Designing a helical minibinder against a NIPSNAP domain

How does a small protein grip a surface made largely of loops, where charges of both signs lie among prolines and exposed backbone? Burying a charge without a partner is costly, and there is little hydrophobic surface to pay for it. This is the problem posed by our site on a NIPSNAP domain-containing protein from a Pyrinomonadaceae bacterium. All structures and outcomes here come from a model, and none has been measured.

Target: MRKALLGALFVTTLLVANNAAFAQNPNYEAGPVWRMIYYRIKPGQDAASWKDFQENLKPIFEQAKKEGTFLDYKIFQNPLKDRPDDWDVLLTIALPNYAMLDQLEAKAAALYSKHYGSPEASAAAGKKRGELREVISMRLVREVSLK

Starting binder, 73 residues: NEAEIARLEAEKAALKAALYYLSEDIRDTRKQIAAAGGGKSPALVAELKELEEQWMGKRRELKKVLKQLEALQ

Computed backbone of the complex, before any changes:
Amino acid sequence: MRKALLGALFVTTLLVANNAAFAQNPNYEAGPVWRMIYYRIKPGQDAASWKDFQENLKPIFEQAKKEGTFLDYKIFQNPLKDRPDDWDVLLTIALPNYAMLDQLEAKAAALYSKHYGSPEASAAAGKKRGELREVISMRLVREVSLK
Amino acid sequence: NEAEIARLEAEKAALKAALYYLSEDIRDTRKQIAAAGGGKSPALVAELKELEEQWMGKRRELKKVLKQLEALQ
């Protein structure tokens, strides 16, 4: 039911029918909301962390896309940091709208639990993942398209 | 090119580890400066500057290794 087309129709209807304030800017159109997750990879753990992304994050996130929870996701490497406290990996997740934020934690937790087999197995995997990389920052941003 | 790629990958891993630990030392030194009332400890400020210079040096080395790896791939 959470197809991107359905989400796009919902957003379009809201912009036309009721909440013109966000759609009124003459210079840009509002797009998806992005959750930005910034990681540092632990020393010596690059290969293991990328294997974990491929084997675990990818199937979970592809299912989230299929279900319409995520519109898209992208992963960026930062091999030449500009500052010592910069991130190594940026995981970005496009959400259809701000309303999806209310559901994001529960929907993600369900997908992780299904992938690992139980909430307890997912928690154990999360603890082991902390040996590979750590979240150093999270941001919420809104994509805009210039007219 | 297999042996040279393997050597460069090992050097890359070592440089990334060095940068990680230098970053930890920089963060810790900045915390100590803050706890001491900002720039009130000349020894800590000098230590921070030295650590930052070391970090920059390792970053330059890493940049060279990354370019060498791209040229072989």

The site comprises target residues R40 to G44, D46, the loop from P79 to D85, and D88. The binder meets it with two helices. Every change is made in the binder, and each mutant is compared with the template, the best design so far.

1. Y21M+E24D+I26V gives a predicted loss. In helix 1, Y21 rests against the target's P43 and E24 forms a salt bridge with its R40. Neither replacement holds a steady contact, aspartate perhaps being too short. V26 still touches target P84, and a new salt bridge from binder R30 to target D85 does not compensate. The starting design remains the template.

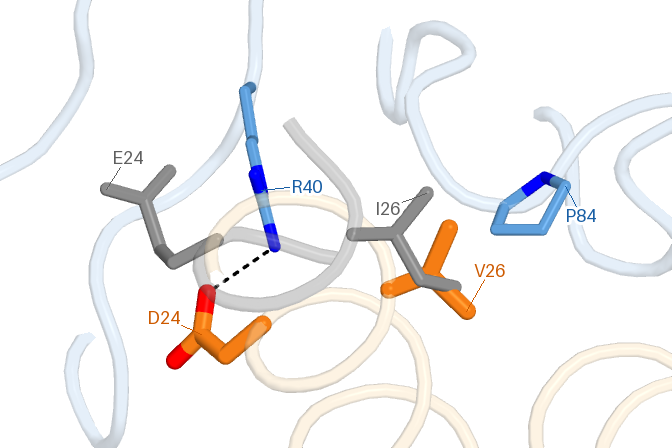
I26V and E24D near target R40 and P84, with old side chains gray, new ones orange and target residues blue. Dashes in these pictures mark polar contacts in a single prediction; some don't hold up in repeat predictions, and the text doesn't count them.

2. Y20V+R27M+W55F is much less likely to bind, by the model, which cannot place it reliably. In the template, Y20 covers target R40 and P43, while W55, in helix 2, lies against target K81, R83 and P84. Shrinking both probably costs more than is saved by removing R27's positive charge from beside target R40.

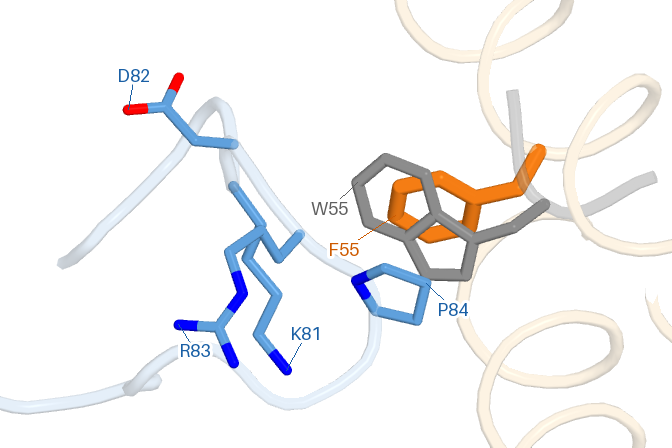
W55F beside target K81, D82, R83 and P84.

3. Y20F+E24V+W55Q brings a large predicted loss, with no dependable binding position. Phenylalanine keeps the ring at position 20, but valine cannot form E24's salt bridge with target R40, and glutamine lacks W55's broad face. Their separate effects are unknown.

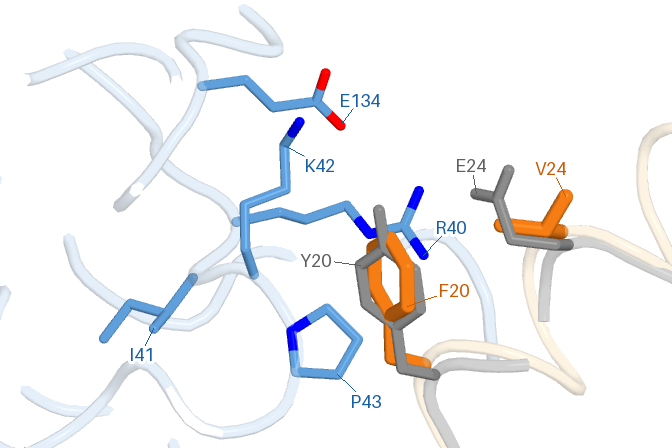
Y20F and E24V, overlaid on the template's pose, near target R40 to P43 and E134.

4. A17E+Y20R+A46K is predicted to bind more tightly. Where tyrosine lay against target R40 and P43, R20 runs along I41 and P43 and forms salt bridges with D46 and D88. Pairing with these acids plausibly outweighs the repulsion from nearby target K81. E17 adds a hydrogen bond to the backbone of target G44, despite approaching D46, while binder K46 makes no steady contact. Elsewhere, binder K16 and E24 lose their salt bridges, and R27 gains one with target E134. This mutant becomes the template.

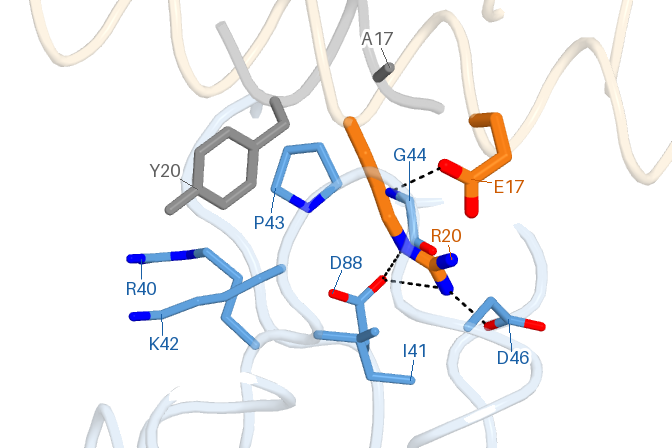
Y20R and A17E among target R40 to G44, D46 and D88.

5. R20L+L62W+K63Y is predicted to be very harmful, and its placement is uncertain. Leucine cannot pair with target D46 and D88 as R20 does. In helix 2, L62 and K63 both touch target L80, and bulky rings may fit poorly there.

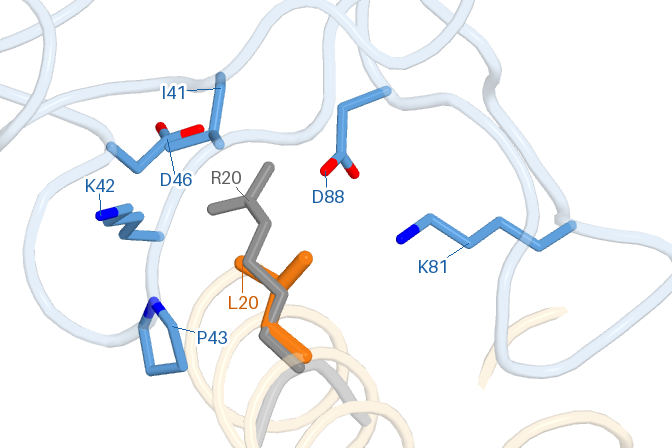
R20L, overlaid on the template's pose, near target P43, D46, K81 and D88.

6. For R20Y+R59V the predicted loss is again large, with no convincing complex. Besides R20's salt bridges, it gives up R59, which leans on target L80, hydrogen-bonds to the K81 backbone and pairs with D82. Valine offers neither that reach nor that charge. Since the starting design docks with Y20, the change at 59 probably contributes.

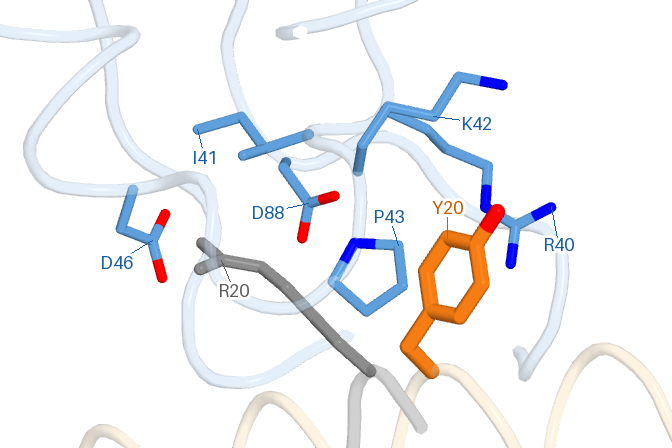
R20Y near target R40, P43, D46 and D88.

7. K16Q+R27F yields a predicted gain. K16 only grazes target N78, whereas Q16 hydrogen-bonds to the backbone of P79. R27 pairs with target E134 but sits near the like charge of R40; F27 instead settles against R40, P84 and D85. A neutral ring may suit this spot because it covers oppositely charged residues without repelling either. Both changes enter the template and share the credit.

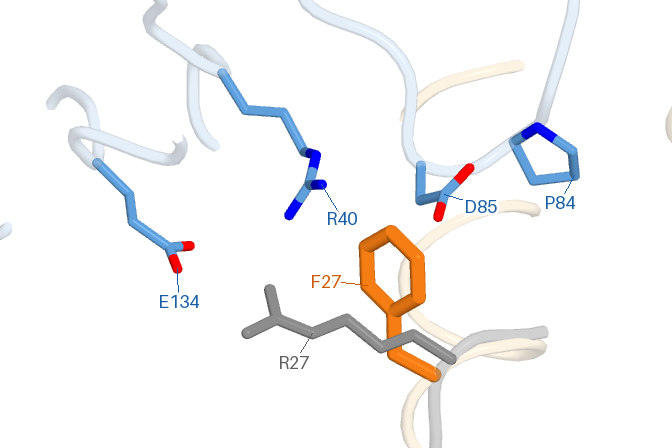
R27F with target R40, P84, D85 and E134.

8. A13D+A43K is predicted to be harmless, but no improvement. Neither binder position has a steady target contact before or after, which fits the neutral result. The template stays as it is.

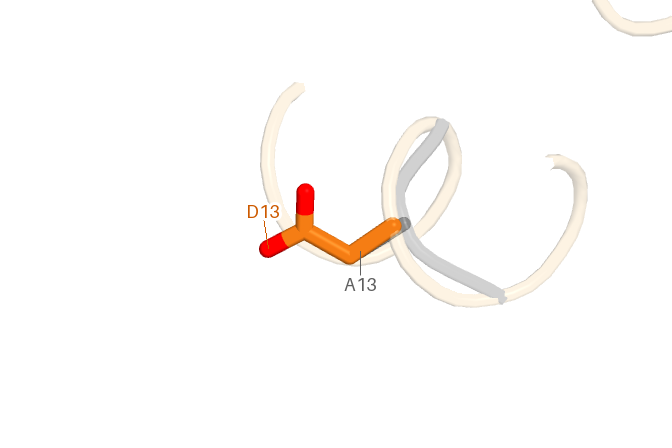
A13D, with no target residue close enough to be drawn.

9. R20L+L62A+K63V is predicted to bind far more weakly, and the model finds no reliable arrangement. The salt bridges to target D46 and D88 are again forfeited, this time with smaller side chains facing target L80. Because R20L accompanies both the larger and the smaller replacements, we cannot tell what positions 62 and 63 tolerate alone.

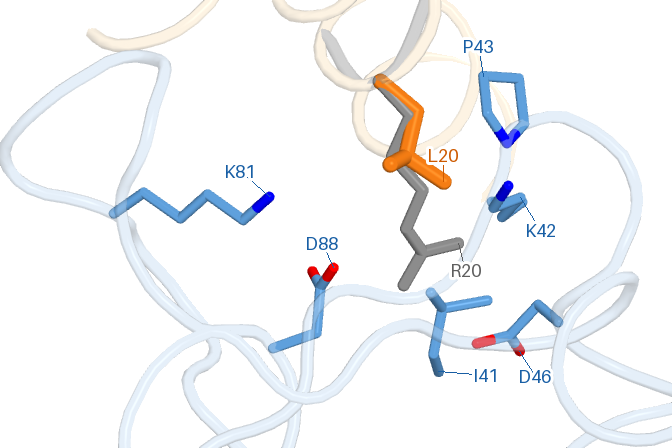
R20L, overlaid on the template's pose, beside target I41, P43, D46 and D88.

10. With E24L+R30W+L62Q, binding becomes much less likely, by the model, and the docking is doubtful. In the template, E24 touches target P43, L62 touches target L80, and R30 has no steady partner. A polar glutamine may be a poor neighbor for L80, though either other change could matter.

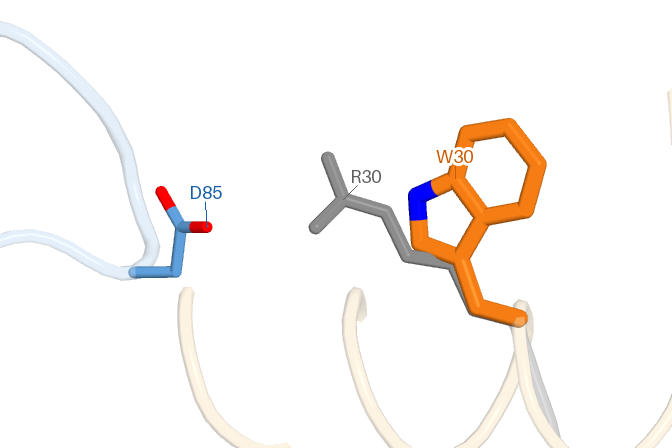
R30W, overlaid on the template's pose, near target D85.

11. I26V+F27T+L66D produces a large predicted loss. V26 keeps its contact with target P84, but T27 only brushes R40 and D85, where the ring lay firmly. L66 rests against target P79 and L80, whereas D66 scarcely reaches P79. Binder Q16 also loses its hydrogen bond. Small polar groups seem poor substitutes for these hydrophobic ones.

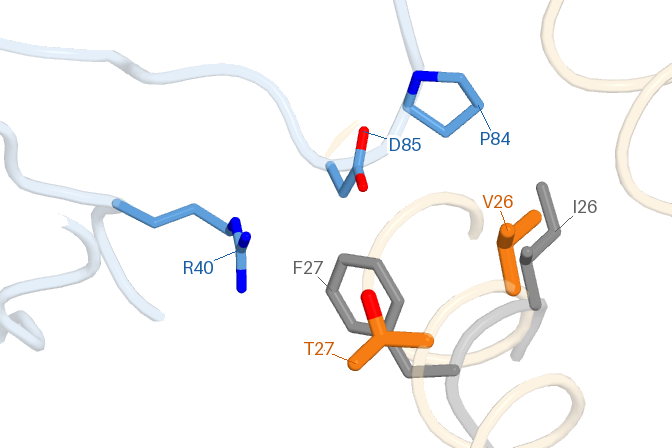
F27T and I26V facing target R40, P84 and D85.

12. I5R+E53K+M56F is predicted to be helpful. None of the old residues holds a steady target contact, and of the new ones only F56 skims the target, at D82 and P84. The contacts do not explain the gain, although the added positive charge or an effect on the binder's own fold could contribute. All three changes join the template.

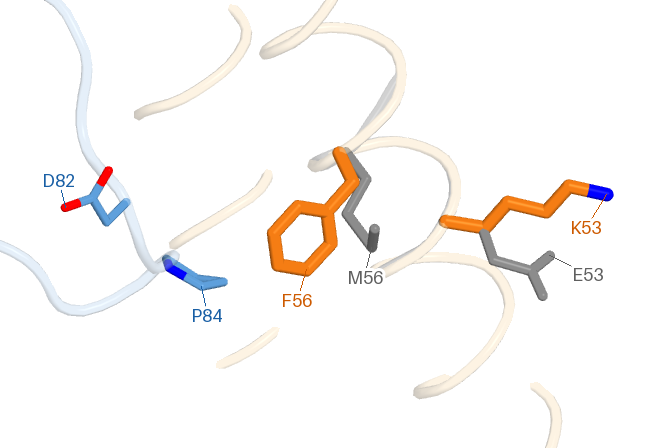
M56F and E53K, with target D82 and P84.

13. E17Q+R59T+L66Q is predicted to weaken binding greatly and leaves the binder's position unresolved. In the template, E17 touches target P43 and bonds to the G44 backbone, while R59 and L66 hold the target loop from P79 to D82. Threonine cannot form R59's salt bridge, and glutamine makes position 66 polar, so helix 2 probably loses much of its grip.

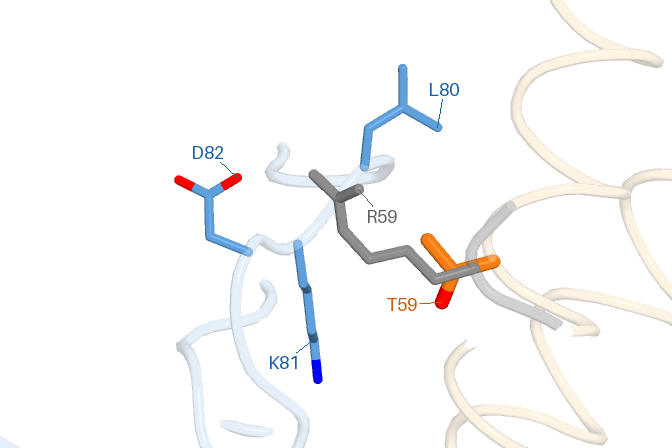
R59T beside target L80, K81 and D82.

14. Q16K+R20H+S23I is predicted to be very harmful, with no trustworthy placement. It replaces the residues that hydrogen-bond to the target backbone at P79 (Q16) and P84 (S23), and isoleucine has no hydroxyl to offer. Histidine, shorter than arginine and mostly uncharged, is unlikely to bridge target D46 and D88.

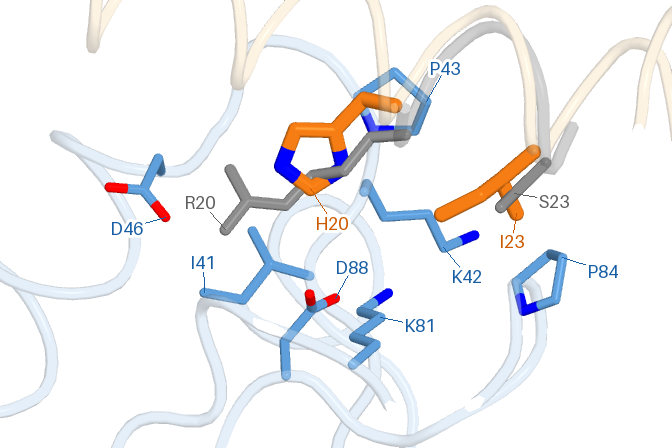
R20H and S23I near target P43, D46, P84 and D88.

15. A large predicted loss follows W55I+L66V, which the model cannot dock with confidence. W55 spans target K81 to P84, and L66 reaches target P79 and L80. Both replacements are hydrophobic but smaller and beta-branched, suggesting that size, shape or helix stability matters too.

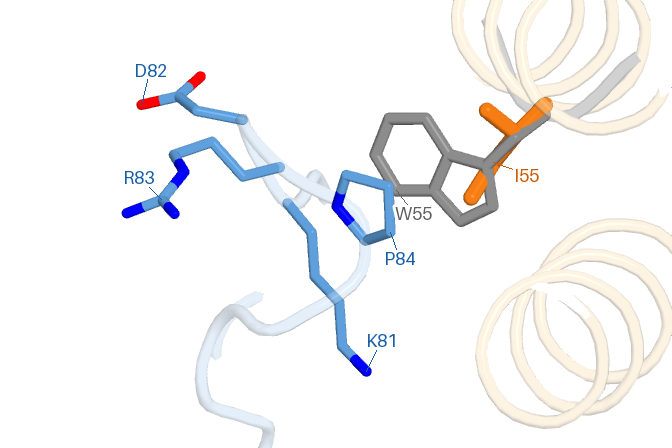
W55I, overlaid on the template's pose, against target K81 to P84.

16. E17I+I26T is predicted to bind much more weakly. I17 touches target G44 but loses E17's hydrogen bond there and its contact with P43. T26 still meets target P84, yet binder F27 slips off that proline and Q16 loses its bond to target P79. The changes appear to shift helix 1 beyond the altered positions.

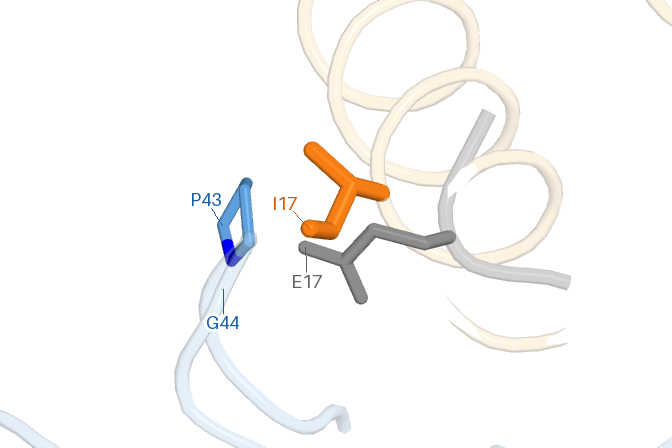
E17I next to target P43 and G44.

17. By the model, I26L+W55T+K63I is far less likely to bind, and its position on the target is unclear. I26 touches target P84 and K63 touches target L80, and their replacements at least offer hydrocarbon. W55T is the likeliest cause, since threonine can cover little of the loop under the tryptophan, but it is not tested alone.

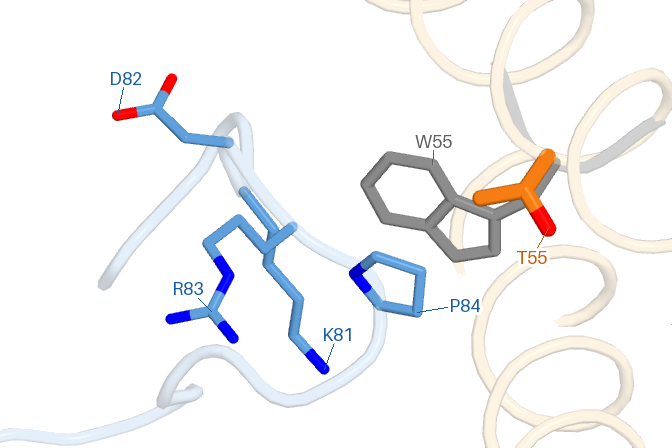
W55T, overlaid on the template's pose, against target K81 to P84.

18. Q16K+R20Y+S41D gives a predicted loss. K16 trades the hydrogen bond to target P79 for a salt bridge with D46. Y20 returns to target R40 and P43, with a backbone hydrogen bond to R40, and binder E24 pairs with R40 again. However, R20's salt bridges and E17's contacts disappear. Binder D41, in a loop, has no steady contact. The starting contacts thus remain workable but seem inferior, and the template is kept.

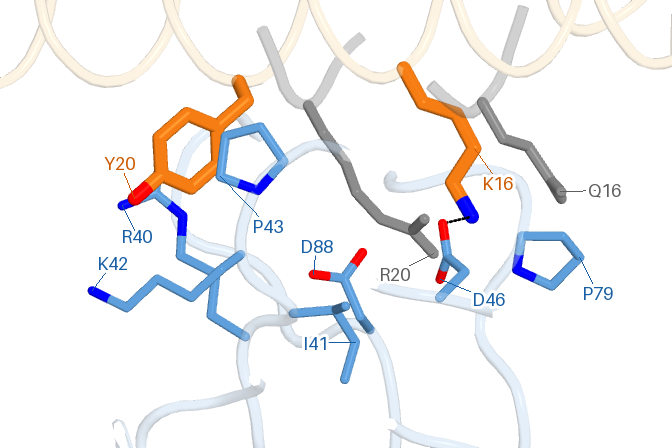
R20Y and Q16K among target R40, P43, D46, P79 and D88.

The best design is mutant 12, which carries I5R+K16Q+A17E+Y20R+R27F+A46K+E53K+M56F. It is predicted to bind far more tightly than the start, and the model is confident of its interface.

Final binder: NEAERARLEAEKAALQEALRYLSEDIFDTRKQIAAAGGGKSPALVKELKELEKQWFGKRRELKKVLKQLEALQ

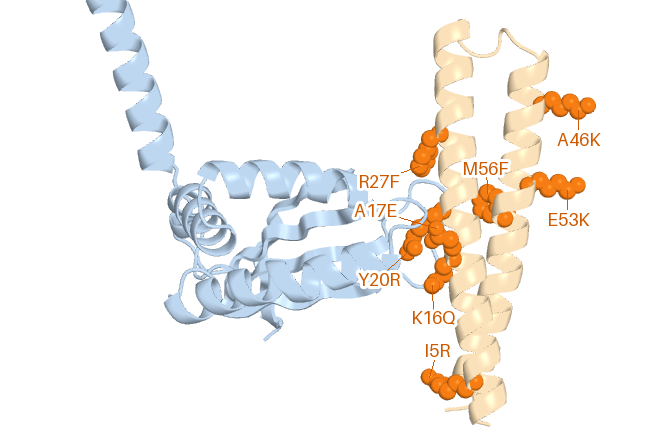
The final complex, with the target pale blue, the binder pale orange and side chains that differ from the start as orange spheres.

What does this target want? Since changes always come in groups, the preferences at single positions are inferences. On helix 1, the predictions favor a long positive side chain at 20 to pair with target D46 and D88, and an aromatic ring at 27 over target R40, P84 and D85. They favor polar groups that bond to the target's backbone, as Q16, E17 and S23 do at P79, G44 and P84. Binder Y21 and E24 flank target P43, and I26 meets P84.

On helix 2, they favor tryptophan at 55 across the target loop, arginine at 59 for target D82 and the K81 backbone, and leucines at 62 and 66, with the hydrocarbon stem of K63, around target L80. The combinations to avoid, by the model, are those that shrink W55 or F27, remove the charge of R20 or R59, put polar groups at 62 or 66, or replace a backbone-bonding side chain with a hydrophobic one.